# Tuning a helical minibinder against a DUF1934 protein

The target is a DUF1934 domain-containing protein from Ligilactobacillus, and the sequence here may be just one domain of it. The site is a surface of beta strands edged by loops, with a hydrophobic patch next to a more polar stretch.

Target sequence: MIHLETQSIQEGEVNNLVQDVPGQFFNMGRTIYLRFQEKLSGQDAAMVTFKINGNGEVQLTRQAGQMRSRMFFIANRKIEARYQTPYGMLPLETVTPKMSVSVSEHPDSGQISIDYELLSNGRKLGQYKIRLHFTA

The binder has 86 residues and three helices, with helix 2 supplying most of the contacts.

Starting design: MTLEELQKKIKGLMDEIAKYAKILGEDYLELHVAVFSVHNRVYNRYNNLKNQGASDEKIAKALEKFAGQLEEIKAEFLKVLKEKQN

This is the structural model for those sequences.
């Protein structure tokens, strides 16, 4: 079971979303995967995957229709994000001022907290906060 | 305009812009980013209001501005396409 809260701040406009969705949990030794389908209204329900590495780094992949994004989160690092669109790859970047990841066993559970900014050519497009809690 | 009609208009504008963007390629990436940004804001605004239980009428009113912004971006793409053909 996954509880996901997201906040976006774009052009001064704040949007908050809360989702409670079933999900799949995969423990591949040093890597944990969480996979779920968003329960958002719309034509293109997104398939979301969080990959948690043993060192606490997080990768987020989101697939919706012809849009596919892959973002990497490492604390205080600027990293190229891959945004596939119908007309090509967009040159975007993430910067993650704050993040934390905790994972427990018996039962398998954890949380992911990520505060990040999305940039294009050094210019901020928005700020985002991710808060995810899961119990397998 | 109903929410359904507005959503179809926005999708149509996005499809037209995607077509123009493919023709122009990487040389005009700022326009591509502008389209992505507006589309992302439409997505977030729609789902935030829907999650709060807002009526279709309220959501349609909130999203009307984005159709206008996409019209402007479409016009910019068309201007550049016209210039390249001449």
């Amino acid at each position: 079971m996954i509880h996901l809260e997201t906040q976006s701040i774009q052009e001064g406009e704040v949007n908050n979303l809360v989702q409670d969705v079933p999900g799949q949990f995969f423990n591949m030794g040093r890597t944990i995967y969480l996979r779920f389908q968003e329960k958002l209204s719309g034509q293109d329900a997104a398939m979301v995957t969080f990959k948690i590495n043993g060192n606490g780094e997080v990768q987020l992949t989101r697939q919706a229709g012809q849009m596919r994004s892959r973002m990497f989160f490492i604390a205080n690092r600027k990293i190229e994000a891959r945004y596939q669109t119908p007309y090509g790859m967009l040159p975007l970047e993430t910067v993650t001022p704050k993040m934390s990841v905790s994972v427990s066993e018996h039962p398998d559970s954890g949380q992911i907290s990520i505060d990040y900014e999305l940039l294009s050519n050094g210019r901020k497009l928005g700020q985002y906060k991710i808060r995810l809690h899961f119990t397998a | 305009m109903t929410l359904e009609e507005l959503q179809k208009k926005i999708k149509g504008l996005m499809d037209e812009i995607a077509k123009y963007a493919k023709i122009l390629g990487e040389d005009y990436l700022e326009l591509h980013v502008a389209v992505f940004s507006v589309h992302n804001r439409v997505y977030n605004r729609y789902n935030n209001l829907k999650n709060q239980g807002a009526s279709d009428e309220k959501i349609a009113k909130a999203l009307e501005k984005f159709a206008g912004q996409l019209e402007e971006i479409k016009a910019e793409f068309l201007k550049v396409l016209k210039e390249k053909q001449n």

All structures and binding outcomes below are computer predictions, based on how a model rates the interface, rather than measurements. Each mutant is built on and compared with the baseline, meaning the best design so far. Mutations are always in the binder.

## Helix 2 along the target's strands

Introduce glutamine in place of Asn47 and what you get is no real shift in predicted binding. Either amide rests against target Leu17 and Leu40 and hydrogen bonds to the target's Ser41 backbone, so the extra methylene seems to fit. The baseline keeps Asn47.

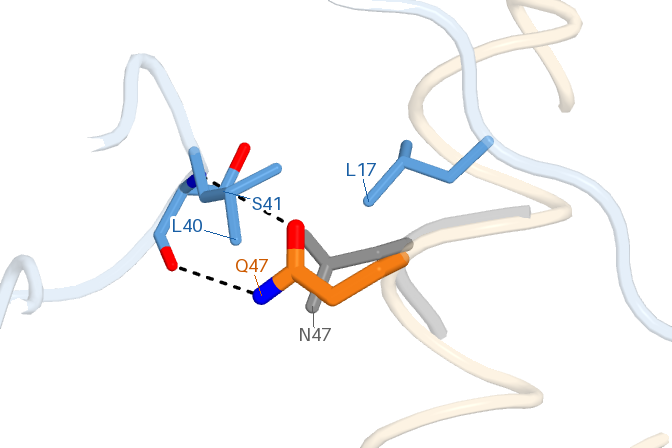
Glutamine (orange) in place of Asn47 (gray), with target Leu17, Leu40 and Ser41 in blue. These views use one predicted model apiece and draw its polar contacts as dashes; only those that persist from model to model count as bonds in the text.

So, asparagine in place of Val33 plus glutamate in place of Arg41, versus the baseline: the mutant is predicted to bind far more weakly, and cannot be placed reliably on the target. Val33 normally sits against target Ser120 and Leu125, and Arg41 against target Gln10 and Glu11. A polar group beside leucine and an acid beside glutamate are both plausible culprits.

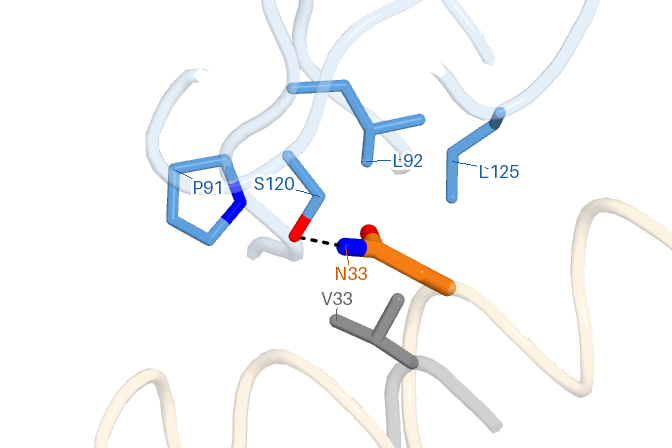
Asparagine in place of Val33, with target Pro91, Leu92, Ser120 and Leu125.

Assessed for binding, the mutant with lysine in place of Arg45 is expected to hold about as strongly as the baseline. Arginine makes a salt bridge with target Glu13 and a hydrogen bond to target Asn15, while lysine only grazes them. A positive charge nearby may be enough. Arg45 stays.

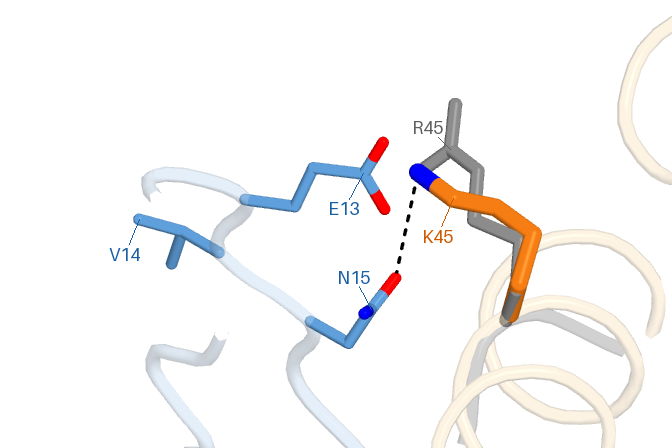
Lysine in place of Arg45, with target Glu13, Val14 and Asn15.

As a result of isoleucine in place of Lys22 and lysine in place of Val33, a great deal of predicted affinity is lost, and no dependable bound structure emerges. Lys22, in helix 1, only brushes target Pro86. Suspicion therefore falls on putting a charge where valine meets target Leu125, although the mutations are not separated.

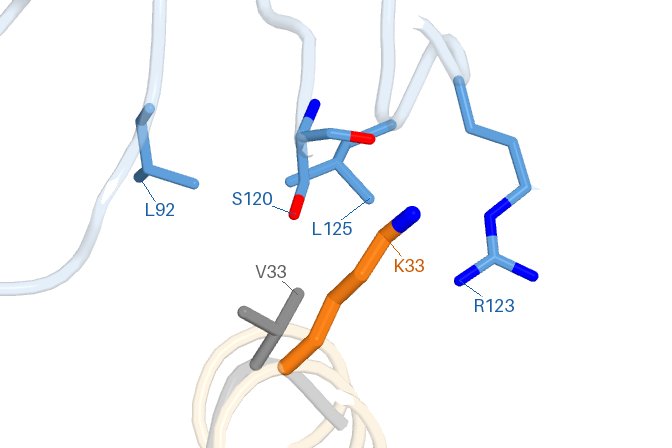
Lysine in place of Val33, laid onto the baseline pose, with target Leu92, Ser120, Arg123 and Leu125.

Put serine in place of Lys50 and tyrosine in place of Asn51, and modelled binding hardly moves. Position 50 skims target Ser41 either way. The tyrosine ring settles on target Val18, which asparagine scarcely reaches, but the added contact brings no evident benefit. Neither mutation is kept.

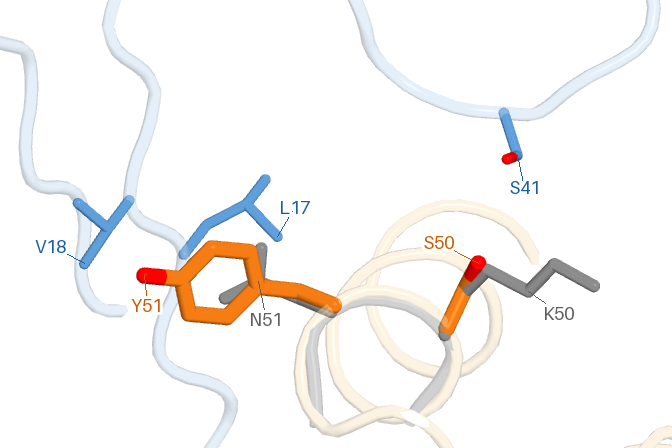
Tyrosine in place of Asn51 and serine in place of Lys50, with target Leu17, Val18 and Ser41.

## Around target Glu13 and Asn15

Now histidine in place of Asn48, versus the baseline: the mutant is predicted to bind tighter, and becomes the new baseline. Histidine keeps the packing against target Asn15 and the hydrogen bond to the target's Asn16 backbone, but drops the hydrogen bond to Asn15. Its flat ring may lie better on the strand, though the contacts alone do not explain the gain.

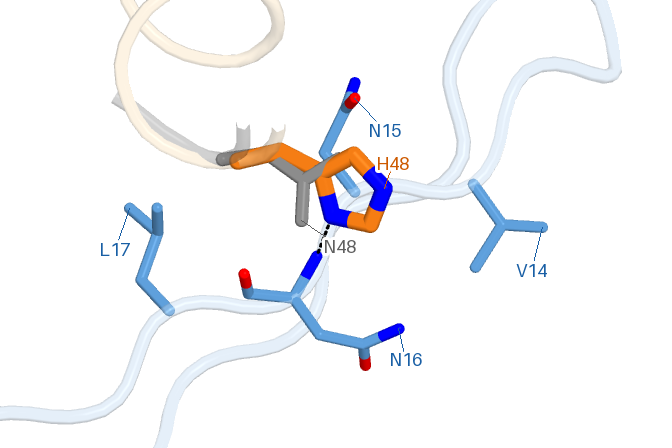
Histidine in place of Asn48, with target Val14, Asn15, Asn16 and Leu17.

When binding is computed for arginine in place of Glu26 with methionine in place of Arg45, the mutant holds less strongly than the baseline. Position 26, in a binder loop, has no lasting target contact before or after. Methionine still leans on target Glu13 but loses the salt bridge and the hydrogen bond to target Asn15, a likely cost even though binder Arg41 now pairs with Glu13.

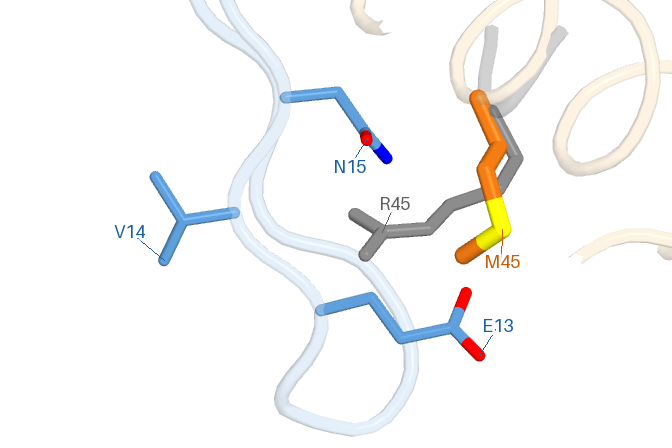
Methionine in place of Arg45, with target Glu13, Val14 and Asn15.

With glutamine in place of Glu26 and phenylalanine in place of Arg45, predicted affinity is lost. Glutamine just reaches target Met89, and phenylalanine makes only glancing contact with target Glu13 and Asn15. Since lysine is tolerated at 45, losing the positive charge is a reasonable explanation, but both uncharged replacements come with a mutation at 26.

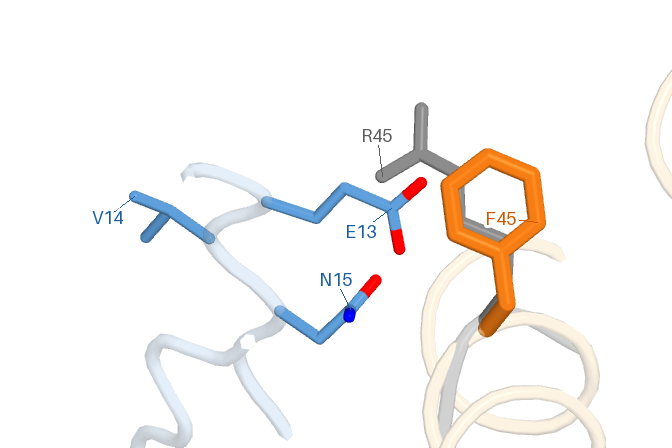
Phenylalanine in place of Arg45, with target Glu13, Val14 and Asn15.

Introduce isoleucine in place of Glu26, lysine in place of Arg41 and glutamine in place of Asn44, and you get a steep decline in predicted binding, with no trustworthy pose. In the baseline, Asn44 hydrogen bonds to target Ser8 and Gln10, while Arg41 lies against target Gln10 and Glu11. A longer amide at 44 could spoil that geometry, but any of the three mutations may contribute.

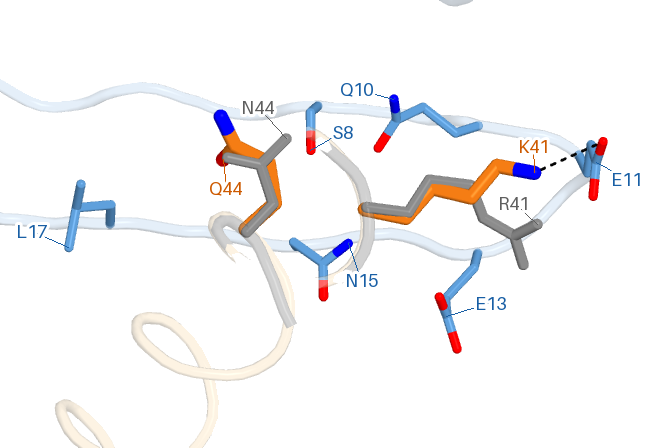
Glutamine in place of Asn44 and lysine in place of Arg41, with target Ser8, Gln10, Glu11 and Asn15.

## The hydrophobic patch and the middle of helix 2

So, threonine in place of both His32 and Asn40, versus the baseline: the mutant binds tighter in the model, and both mutations carry forward. His32 hydrogen bonds to the backbone of target Tyr87, whereas Thr32 nestles against target Tyr87 and Leu90. Thr40 preserves the hydrogen bond to target Gln10. Binder Phe36 also gains contact with target Thr85, and binder His39 with target Met67 and Tyr87. The compact threonines may let the helix seat more snugly, though the credit belongs to the pair.

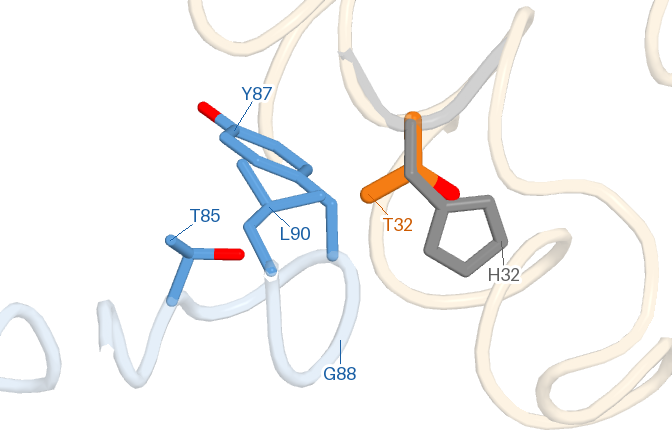
Threonine in place of His32, with target Thr85, Tyr87, Gly88 and Leu90.

Assessed next is lysine in place of Tyr43, which is expected to bind about as strongly as the baseline. Tyrosine hydrogen bonds to target Glu38 and Arg62 and touches target Leu40. Lysine swaps these for a salt bridge with target Asp44, with no net advantage, so it is not adopted.

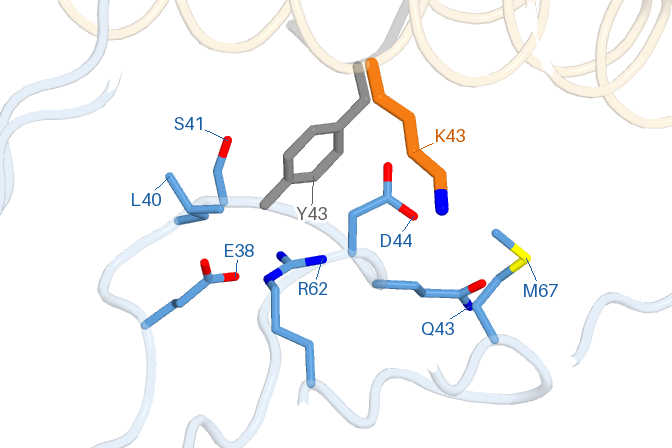
Lysine in place of Tyr43, with target Glu38, Leu40, Asp44 and Arg62.

As a result of alanine in place of Leu29 and tryptophan in place of Phe66, computed affinity drops. Leucine's light contact with target Leu90 and Pro91 disappears, while position 66, in helix 3, only skims target Glu13 either way. Binder Phe36 trades target Met67 and Thr85 for Leu118 and Leu125, so these size changes may alter how the helices sit.

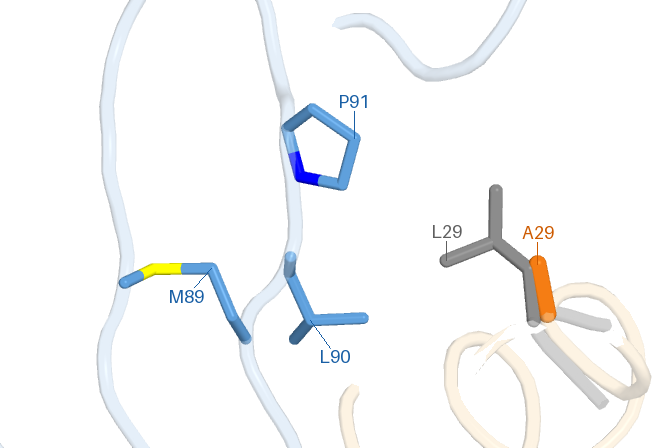
Alanine in place of Leu29, with target Met89, Leu90 and Pro91.

Put histidine in place of Thr40 and what you get is a decline in predicted binding. The ring meets target Tyr128, but the hydrogen bond to target Gln10, which both asparagine and threonine make, is gone. Binder Phe36 again leaves target Met67 and Thr85, and binder His39 loses its packing against target Tyr87. Position 40 appears to suit a small polar side chain.

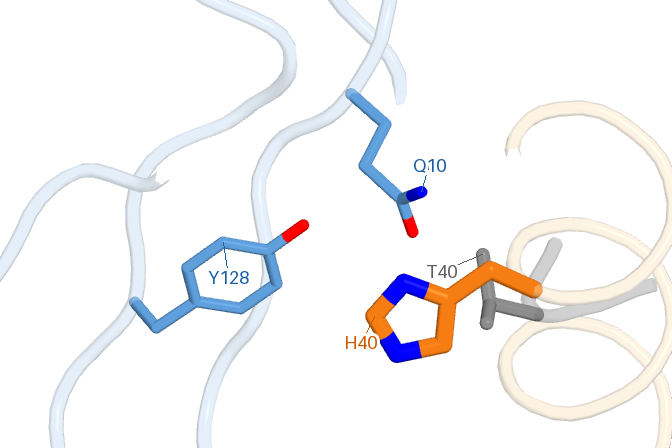
Histidine in place of Thr40, with target Gln10 and Tyr128.

Now asparagine in place of Tyr43, versus the baseline: they are predicted to bind about the same, and the baseline stands. Asparagine gives up tyrosine's contacts and merely grazes target Gln43. New hydrogen bonds, from binder Tyr46 to the target's Ser41 backbone and from binder Asn47 to target Gln43, may compensate, or tyrosine may simply contribute little.

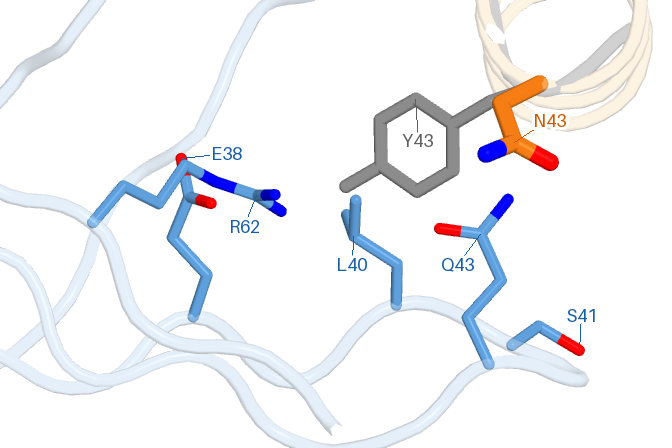
Asparagine in place of Tyr43, with target Glu38, Leu40, Gln43 and Arg62.

## Helix 1 and the target's Tyr87 loop

When binding is modelled for leucine in place of Met14, the mutant holds about as strongly as the baseline. Both hydrophobic side chains rest on target Tyr87, and their similar size probably makes them interchangeable here. Met14 stays.

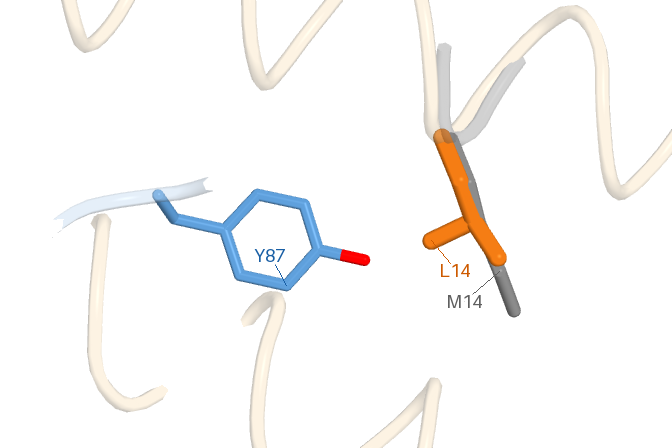
Leucine in place of Met14, with target Tyr87.

With lysine in place of Ala21, predicted affinity is neither clearly gained nor lost. Alanine touches target Tyr87, while lysine finds no stable partner. Binder Thr32 and Val35 also let go of that tyrosine, but binder Asp15 hydrogen bonds to it, and binder Leu3 and Gln7 reach target Gly42. The binder seems to resettle into a comparable fit. Ala21 is retained.

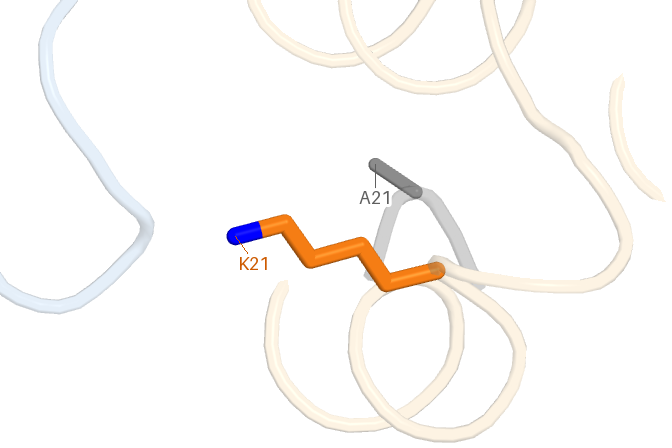
Lysine in place of Ala21, with the old binder laid onto the new pose.

## The target's Ser41 loop and the center of the site

Introduce asparagine in place of Tyr43, glutamine in place of Asn47 and tyrosine in place of Phe77, and you get an improvement in predicted binding. All three join the baseline. Asn43 again sheds tyrosine's hydrogen bonds. Gln47 keeps the contact with target Leu40 and the bond to the target's Ser41 backbone, and adds packing against target Leu17 and Ser41. In helix 3, Tyr77 just reaches target Tyr87, where phenylalanine has no consistent contact.

The first two mutations each make little difference alone, though Gln47 is tested alone only on the starting design. They may cooperate, with the smaller residue at 43 making room for glutamine, or Tyr77 may be responsible.

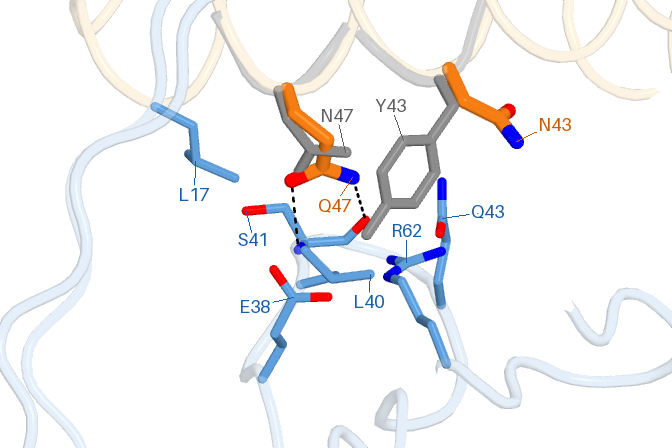
Glutamine in place of Asn47 and asparagine in place of Tyr43, with target Leu17, Leu40, Ser41 and Gln43.

So, arginine in place of both Phe36 and Gln47, versus the baseline: the mutant is predicted to bind far more weakly, with no convincing placement on the target. Phe36 sits among target Met67, Tyr83, Thr85, Leu90 and Leu92, a largely nonpolar setting where burying a charge should be costly. Disturbing Gln47's hold on target Leu40 and Ser41 could add to the damage.

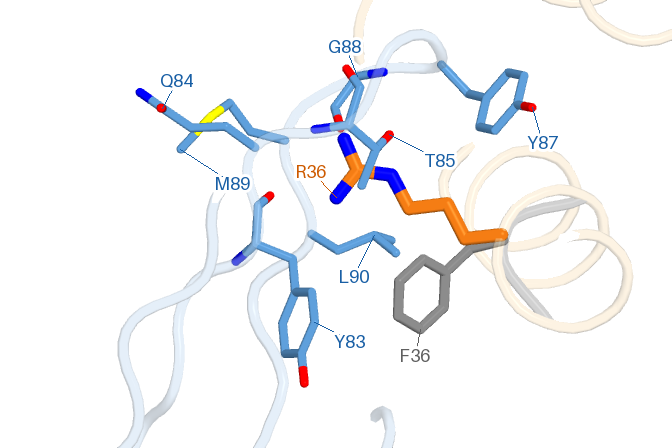
Arginine in place of Phe36, laid onto the baseline pose, with target Tyr83, Thr85, Tyr87 and Leu90.

## The whole complex

The best design overall carries Thr32, Thr40, Asn43, Gln47, His48 and Tyr77. It is predicted to bind far better than the start, and its interface is modelled with confidence.

Final design: MTLEELQKKIKGLMDEIAKYAKILGEDYLELTVAVFSVHTRVNNRYQHLKNQGASDEKIAKALEKFAGQLEEIKAEYLKVLKEKQN

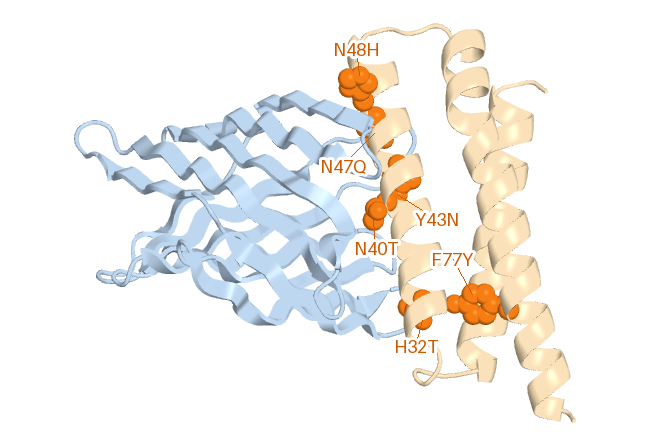
The final complex, with the target in pale blue, the binder in pale orange and the side chains that differ from the start as orange spheres.

## What this target wants from a binder

The predictions favor a helix that is nonpolar over the hydrophobic patch and polar along the neighboring strands. For the patch, that means an aromatic residue at binder position 36, a small hydrophobic one at 33 and a compact one such as threonine at 32, with His39 and helix 1 gathered around target Tyr87.

Along the strands, they favor short hydrogen-bonding side chains at binder positions 40 and 44 for target Gln10 and Ser8, a positive charge at 45 near target Glu13, and histidine at 48 against target Asn15. An amide at 47 reaches the target's Ser41 backbone, with glutamine doing best alongside binder Asn43 and Tyr77. Binder positions 14, 21, 43, 50 and 51 tolerate the replacements tried.

The clearest thing to avoid is a bulky ring such as histidine at 40. The other warnings come from combined mutations and are less certain: avoid polar or charged residues at 33, a charge at 36, an acid at 41, a longer side chain at 44 and hydrophobic replacements at 45, and be wary of shrinking Leu29 while enlarging Phe66.